Biochemist: The target is a bacterial DRTGG domain-containing protein: MTLNEIKDILQAEVLTSNFDTDMHIEKVCSTDLMSDVLAFSQSGDLLLTGLVDGAAVRTADIAHVKAIVFVRGKRPSKETITLADEKNIPLLATKLSMFETCGRLYVNKLQTSINAG

The starting nanobody, numbered sequentially along its chain, is: QVQLVESGGGLVQAGGSLRLSCAASGSISHIDSMGWYRQAPGKERELVAAILYDDIENYADSVKGRFTISRDNAKNTVYLQMNSLKPEDTAVYYCNFESLEYPDDDYYYGMYWGKGTPVTVSS

In silico complex, binder last:
Amino acid sequence: MTLNEIKDILQAEVLTSNFDTDMHIEKVCSTDLMSDVLAFSQSGDLLLTGLVDGAAVRTADIAHVKAIVFVRGKRPSKETITLADEKNIPLLATKLSMFETCGRLYVNKLQTSINAG
Amino acid sequence: QVQLVESGGGLVQAGGSLRLSCAASGSISHIDSMGWYRQAPGKERELVAAILYDDIENYADSVKGRFTISRDNAKNTVYLQMNSLKPEDTAVYYCNFESLEYPDDDYYYGMYWGKGTPVTVSS
């Protein structure tokens, strides 16, 4: 599934200047704890989170997460958006809850990266 | 301020054991996760073992069956028992604590790293 298709499914706003419409996503990690990202995410994952702290972008960079979707209409700071552009990590925002976001992506055959839980 | 202090590293021969400790000082309202990461020279920091928010233990495949993570919540301390050590376990070992709270319309987030304790496993 492409990042552009995900944007449309989630009715998401693109927050960053960098947005690769053809970026391919197969797996999703959904969590507000960055220790879950470090422990369970796989390279190339999409991160779904309610945590708008800059740590989300820094952790995504370390874990090789491809893109981040912030849920419930939450928006990170301009400084965090700038950092994401520097790291080439697209940020999106959706008004959907975490449950609805996960549900829409799940029925479109995206898979979880969290194998132990 | 929160400070993490590791101890128990050192030089050990292959097949030996070490026990690492990491204690938090300062005010932490609660701890969601505790973990050990390691970094060899010229390599990326990698997970070794973590205790996640609901006591689920997660280990790197390379250490499963040899390393055991544990904690003492009364002392805000995490441990790593390292048995059957191999030369490829040589690295600087860092502890990590994570705390997240959502009071009202805001959040408080802290990810705290120790200074690291070197472990050298000789053949």

All structures and effects here are predictions, with no binding measurements behind them.

In the binder's CDR3, Leu100 rests on target Asp32 and Leu33, and Tyr109 on target Met34, Leu51 and Ala55. Is Leu100Ala/Tyr109Asn expected to increase affinity?

Structural biologist: No, a large decrease is expected. No reliable complex emerges, probably because both smaller side chains give up hydrophobic contact.

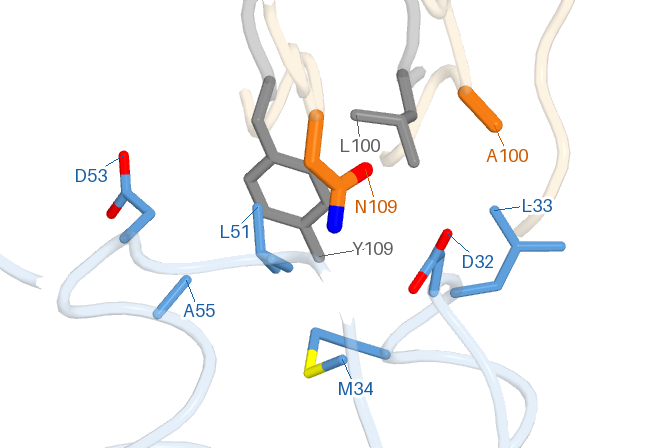
Leu100Ala/Tyr109Asn near target Leu33, Met34 and Leu51, with old side chains gray, new ones orange and target residues blue. The close-ups each come from a single predicted structure, whose polar contacts are dashed; the description keeps to bonds found in a majority of the models.

Biochemist: Binder Asn58, in CDR2, touches target Phe40 and hydrogen-bonds to the Ala39 backbone. Binder Tyr107 lies along target Leu51 and Val52, hydrogen-bonding to Asp53. Does Asn58Gln/Tyr107Phe improve binding?

Structural biologist: No, predicted binding worsens. Gln58 keeps only Phe40, and Phe107, lacking the hydroxyl, makes no lasting contact. Either loss could matter.

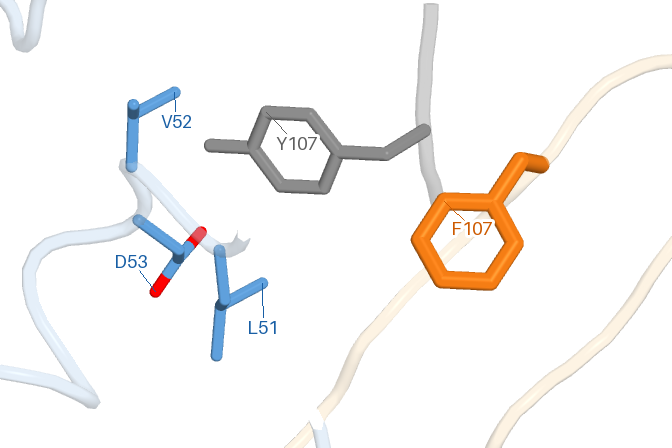
Tyr107Phe beside target Leu51, Val52 and Asp53.

Biochemist: Is Asn58Val/Leu100Arg, at two sites already described, expected to enhance or reduce affinity?

Structural biologist: It is expected to enhance it, and becomes the parent sequence. Val58 sits against target Phe40 and Arg100 against Leu33, while binder Tyr109 gains a hydrogen bond to the Met34 backbone. Valine may suit the nonpolar ring, and arginine the nearby acidic Asp32, though no salt bridge appears.

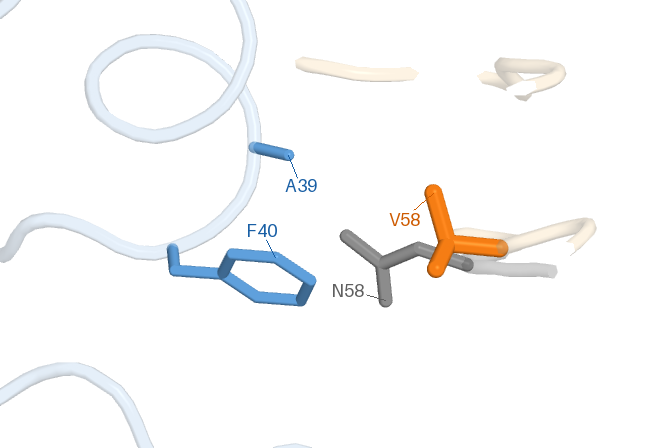
Asn58Val beside target Ala39 and Phe40.

Biochemist: Binder Ser33, in CDR1, hydrogen-bonds to target Ser35. Binder Glu98, in CDR3, bonds to that serine and to the backbone of Met34 and Ser35. With Tyr109's new bond also involved, should Ser33Arg/Glu98Arg/Tyr109Phe raise affinity?

Structural biologist: No, a steep fall is expected, with no dependable pose. All three hydrogen-bonding groups change, and arginine probably cannot replace glutamate as an acceptor for backbone amides.

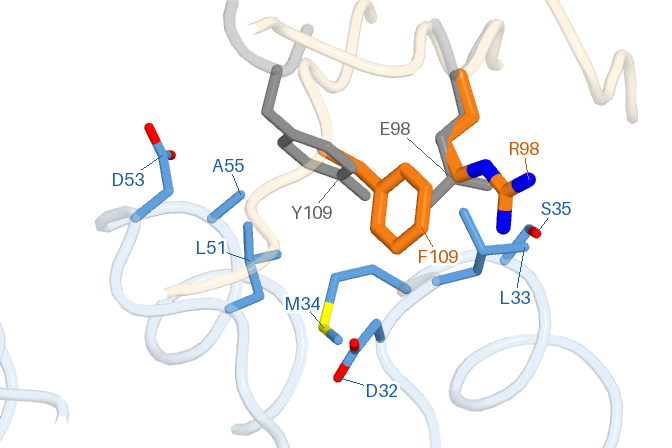
Glu98Arg and Tyr109Phe overlaid on the parent pose, near target Met34, Ser35 and Leu51.

Biochemist: Binder Ile56, in CDR2, has no steady contact, while Met111, in CDR3, touches target Met34 and Leu38. Does Ile56Arg/Met111Phe help binding?

Structural biologist: Yes, by prediction, and both mutations enter the parent sequence. Phe111 keeps those contacts and adds target Ala55, while Arg56 just grazes Phe40. The ring plausibly fills this hydrophobic patch better, although neither mutation is isolated.

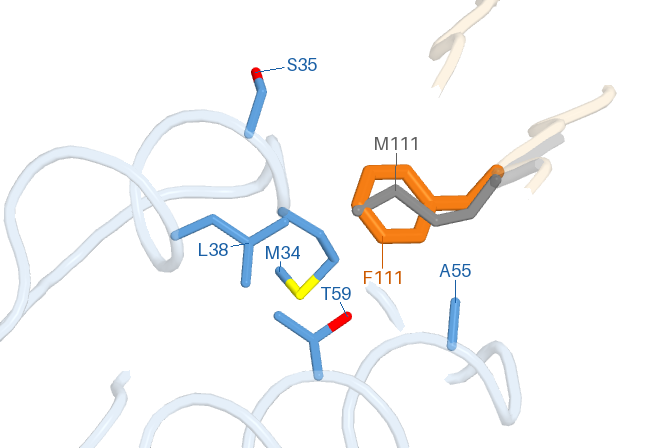
Met111Phe among target Met34, Leu38 and Ala55.

Biochemist: Binder Leu52, in CDR2, leans on target Phe40, and Phe111 covers that patch. Which way is Leu52Asn/Phe111Lys expected to move affinity?

Structural biologist: Sharply down. The complex becomes uncertain, likely because polar and charged groups now face oily surfaces.

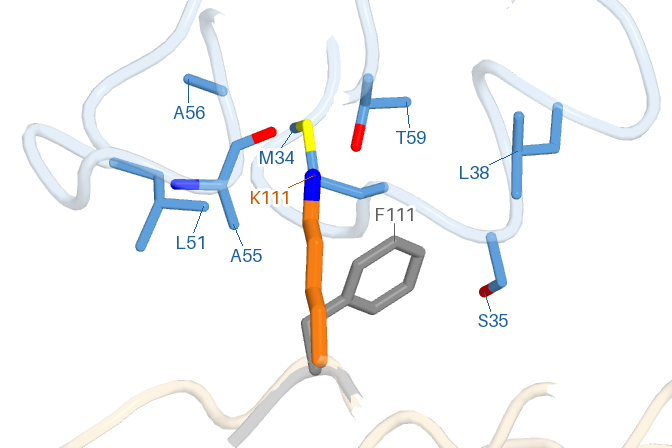
Phe111Lys overlaid on the parent pose, near target Met34, Leu38 and Ala55.

Biochemist: Binder Arg56 skims target Phe40, and Glu98 bonds to Met34 and Ser35. Is an increase expected from Arg56Lys/Glu98Asp?

Structural biologist: No, a large decrease is expected, without a credible pose. Both charges are preserved, so I suspect aspartate is too short to make glutamate's bonds.

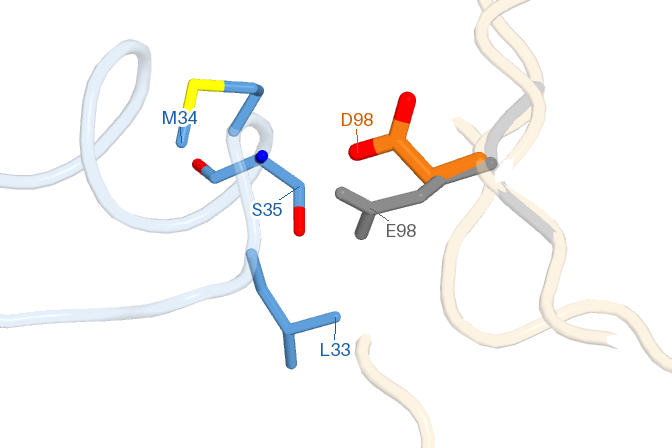
Glu98Asp overlaid on the parent pose, beside target Leu33, Met34 and Ser35.

Biochemist: Binder Leu52 and Arg56 both face target Phe40. Does Leu52Trp/Arg56Met improve binding?

Structural biologist: No, it is predicted to weaken it. Trp52 reaches target Ser35, Ala39 and Phe40, hydrogen-bonding to the serine, and Met56 settles on Phe40. Binder Tyr53 loses target Leu33, but the contacts do not clearly explain the decline.

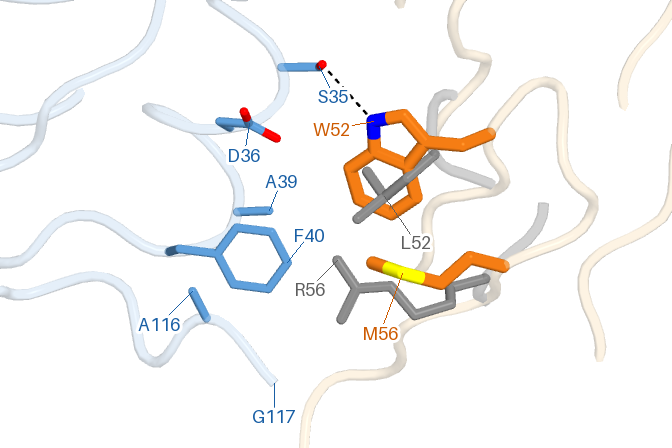
Leu52Trp/Arg56Met near target Ser35, Asp36, Ala39 and Phe40.

Biochemist: Glu98Ser/Phe111Lys changes the binder's hydrogen-bonding glutamate and its ring on target Met34, Leu38 and Ala55. Should that enhance or reduce affinity?

Structural biologist: A strong reduction is expected, and no placement is trustworthy. Serine probably falls short of the backbone, while lysine brings charge into a hydrophobic patch.

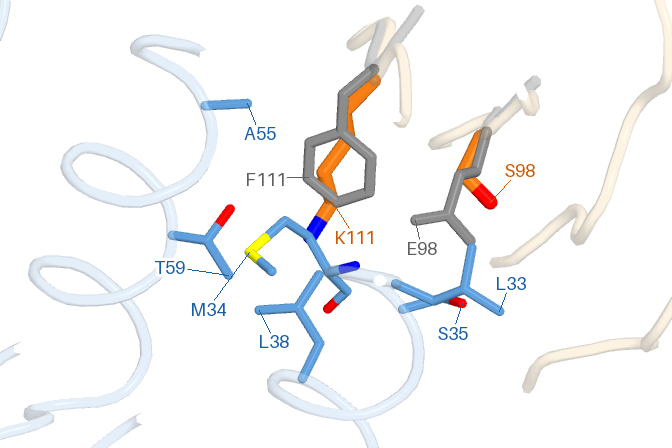
Glu98Ser/Phe111Lys overlaid on the parent pose, near target Met34, Ser35 and Leu38.

Biochemist: Binder Val58 contacts target Phe40, and Arg100 contacts target Leu33. Is Val58Phe/Arg100Trp expected to increase affinity?

Structural biologist: No, a large drop is expected. The binder finds no convincing position, perhaps because one or both rings crowd the interface.

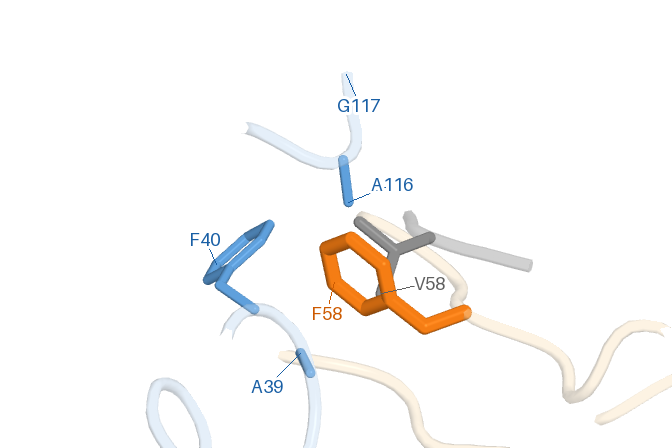
Val58Phe near target Ala39 and Phe40.

Biochemist: Does Arg56Gly/Phe111Met, changing the binder's light touch on target Phe40 and its ring on the hydrophobic patch, improve binding?

Structural biologist: No, modelled binding is worse. Gly56 has no stable contact, while Met111 touches the same three residues as phenylalanine. A flexible chain may fill the space less well, or glycine may loosen CDR2.

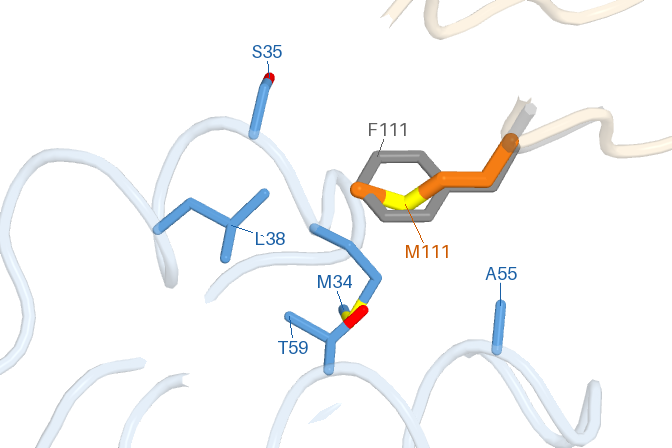
Phe111Met among target Met34, Leu38 and Ala55.

Biochemist: Binder Tyr53 lies on target Leu33, Glu98 bonds to Met34 and Ser35, and Tyr107 now only brushes Leu51. Is Tyr53Arg/Glu98Asp/Tyr107Ala expected to be enhancing or reducing?

Structural biologist: Strongly reducing, with no well-defined complex. The shortened acid is again a suspect, though two aromatic rings disappear as well.

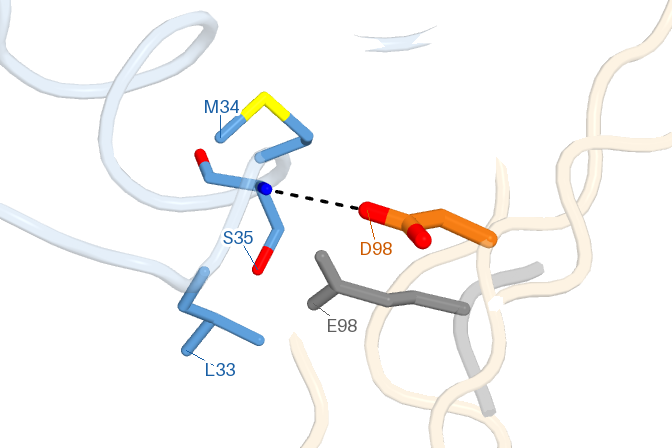
Glu98Asp beside target Leu33, Met34 and Ser35.

Biochemist: Should Tyr107Glu/Phe111Val raise affinity, given the binder tyrosine's marginal contact and the phenylalanine's place on the hydrophobic patch?

Structural biologist: No, a large decrease is expected, and the pose is unreliable. Valine may be too short for the patch, and Glu107 could repel target Asp53.

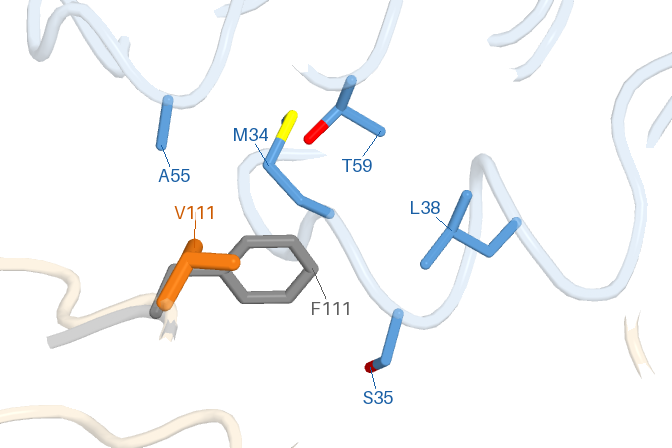
Phe111Val overlaid on the parent pose, near target Met34, Leu38 and Ala55.

Biochemist: Binder Arg56 grazes target Phe40, while Tyr109 spans Met34, Leu51, Asp53 and Ala55 and bonds to the Met34 backbone. Does Arg56Asn/Tyr109Ile improve binding?

Structural biologist: No, it is predicted to be far worse, with no secure pose. Isoleucine offers neither tyrosine's broad ring nor its hydroxyl, which seems the likelier cause.

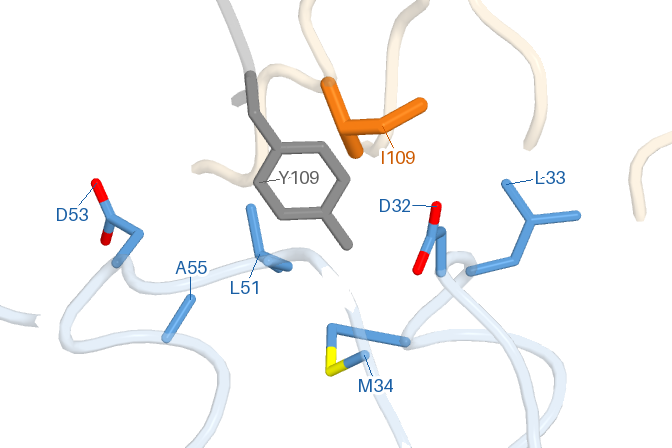
Tyr109Ile near target Met34, Leu51, Asp53 and Ala55.

Biochemist: Binder Ser33 bonds to target Ser35, and Arg100 rests on target Leu33. What effect is expected from Ser33Pro/Arg100Lys?

Structural biologist: A large reduction in predicted affinity, leaving the binder's position unresolved. Proline removes the hydroxyl and may distort CDR1, though lysine could contribute.

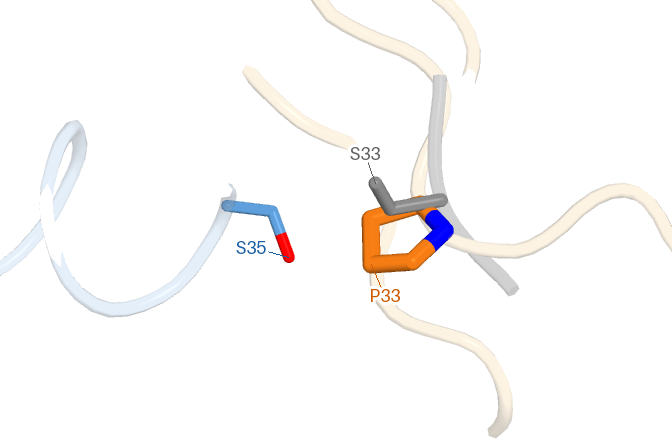
Ser33Pro overlaid on the parent pose, beside target Ser35.

Biochemist: Arg56Glu/Arg100Asn replaces the binder arginines at target Phe40 and Leu33. Is an increase expected?

Structural biologist: No, a decrease is expected. Glu56 makes no persistent contact, and Asn100 hardly reaches Leu33. The shift toward negative charge may be unfavorable near target Asp32 and Asp36.

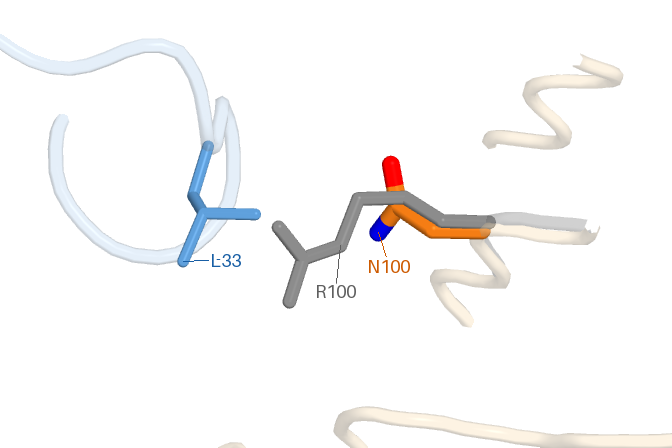
Arg100Asn beside target Leu33.

Biochemist: Binder Val58 sits on target Phe40, and Glu98 holds Met34 and Ser35. Does Val58Met/Glu98Ile improve binding?

Structural biologist: No, predicted binding is much worse. The binder shifts, with Met58 on target Leu38 and Ala39, and Ile98 only skimming Leu38. Isoleucine apparently gives up the hydrogen bonds with little packing in return.

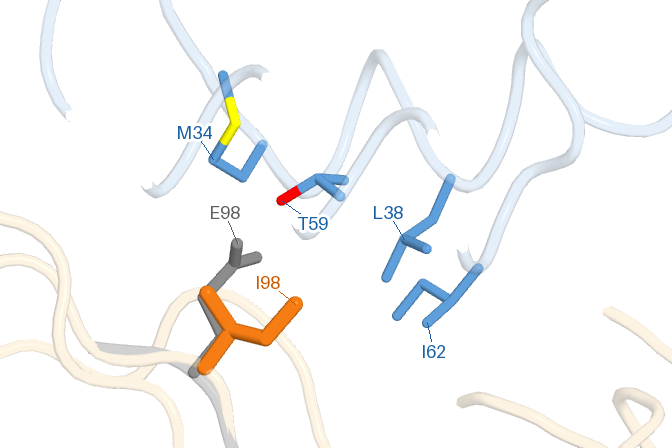
Glu98Ile near target Met34, Leu38 and Ile62, with the old binder laid onto the new pose.

Biochemist: Binder Ser33 and Glu98 both bond to target Ser35, and Leu52 touches target Phe40. Is Ser33Phe/Leu52Val/Glu98Phe expected to enhance or reduce affinity?

Structural biologist: It is expected to enhance it, and this candidate becomes the parent sequence. The binder shifts: Phe33 covers target Leu38 and Ala39, Phe98 covers Met34, Ser35 and Leu38, and Val52 stays on Phe40. Binder Arg56 gains a salt bridge to target Asp36. Broad rings seem to repay the lost hydrogen bonds where isoleucine could not, but the three mutations cannot be credited separately.

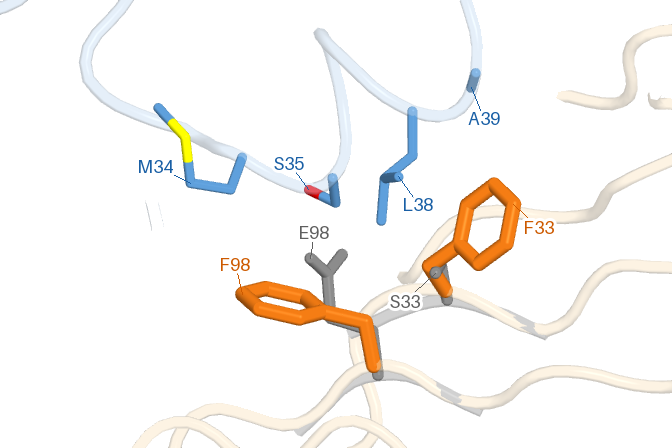
Ser33Phe and Glu98Phe against target Met34, Ser35, Leu38 and Ala39, with the old binder laid onto the new pose.

Biochemist: Which design is best overall?

Structural biologist: That candidate, with a confident modelled interface and far better predicted binding than the start. It carries Ser33Phe/Leu52Val/Ile56Arg/Asn58Val/Glu98Phe/Leu100Arg/Met111Phe: QVQLVESGGGLVQAGGSLRLSCAASGSISHIDFMGWYRQAPGKERELVAAIVYDDREVYADSVKGRFTISRDNAKNTVYLQMNSLKPEDTAVYYCNFFSREYPDDDYYYGFYWGKGTPVTVSS

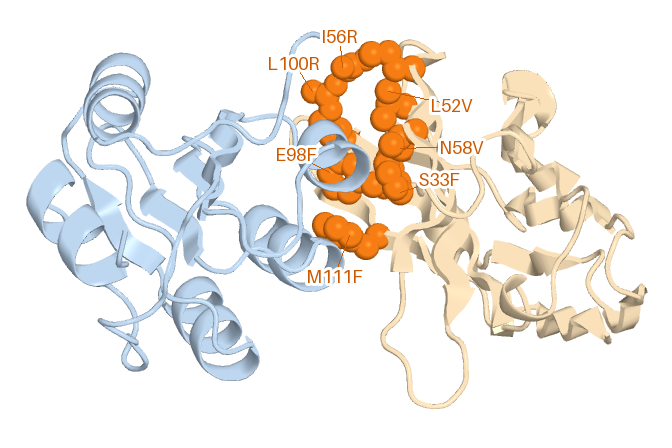
The whole final complex, with the target pale blue, the binder pale orange and side chains differing from the start as orange spheres.

Biochemist: What does this target want from a binder?

Structural biologist: The predictions favor aromatic cover for its hydrophobic helices. Binder Phe33 and Phe98 share target Leu38, Tyr109 spans Leu51, Asp53 and Ala55, and Phe111, in the shifted pose, meets Ala55, Arg58 and Ile62. Framework Tyr37 and Trp113 also rest on Ile62. In CDR2, they favor compact valines at 52 and 58, against target Phe40 and Ala39, and arginine at 56 to pair with Asp36.

They disfavor candidates with bulky rings at binder 52 or 58, smaller or charged residues at 111, or any tested replacement of Tyr109. Position 98 seems to need either glutamate's reach for hydrogen bonds or phenylalanine's broad packing. Since every candidate combines mutations, these preferences remain inferences.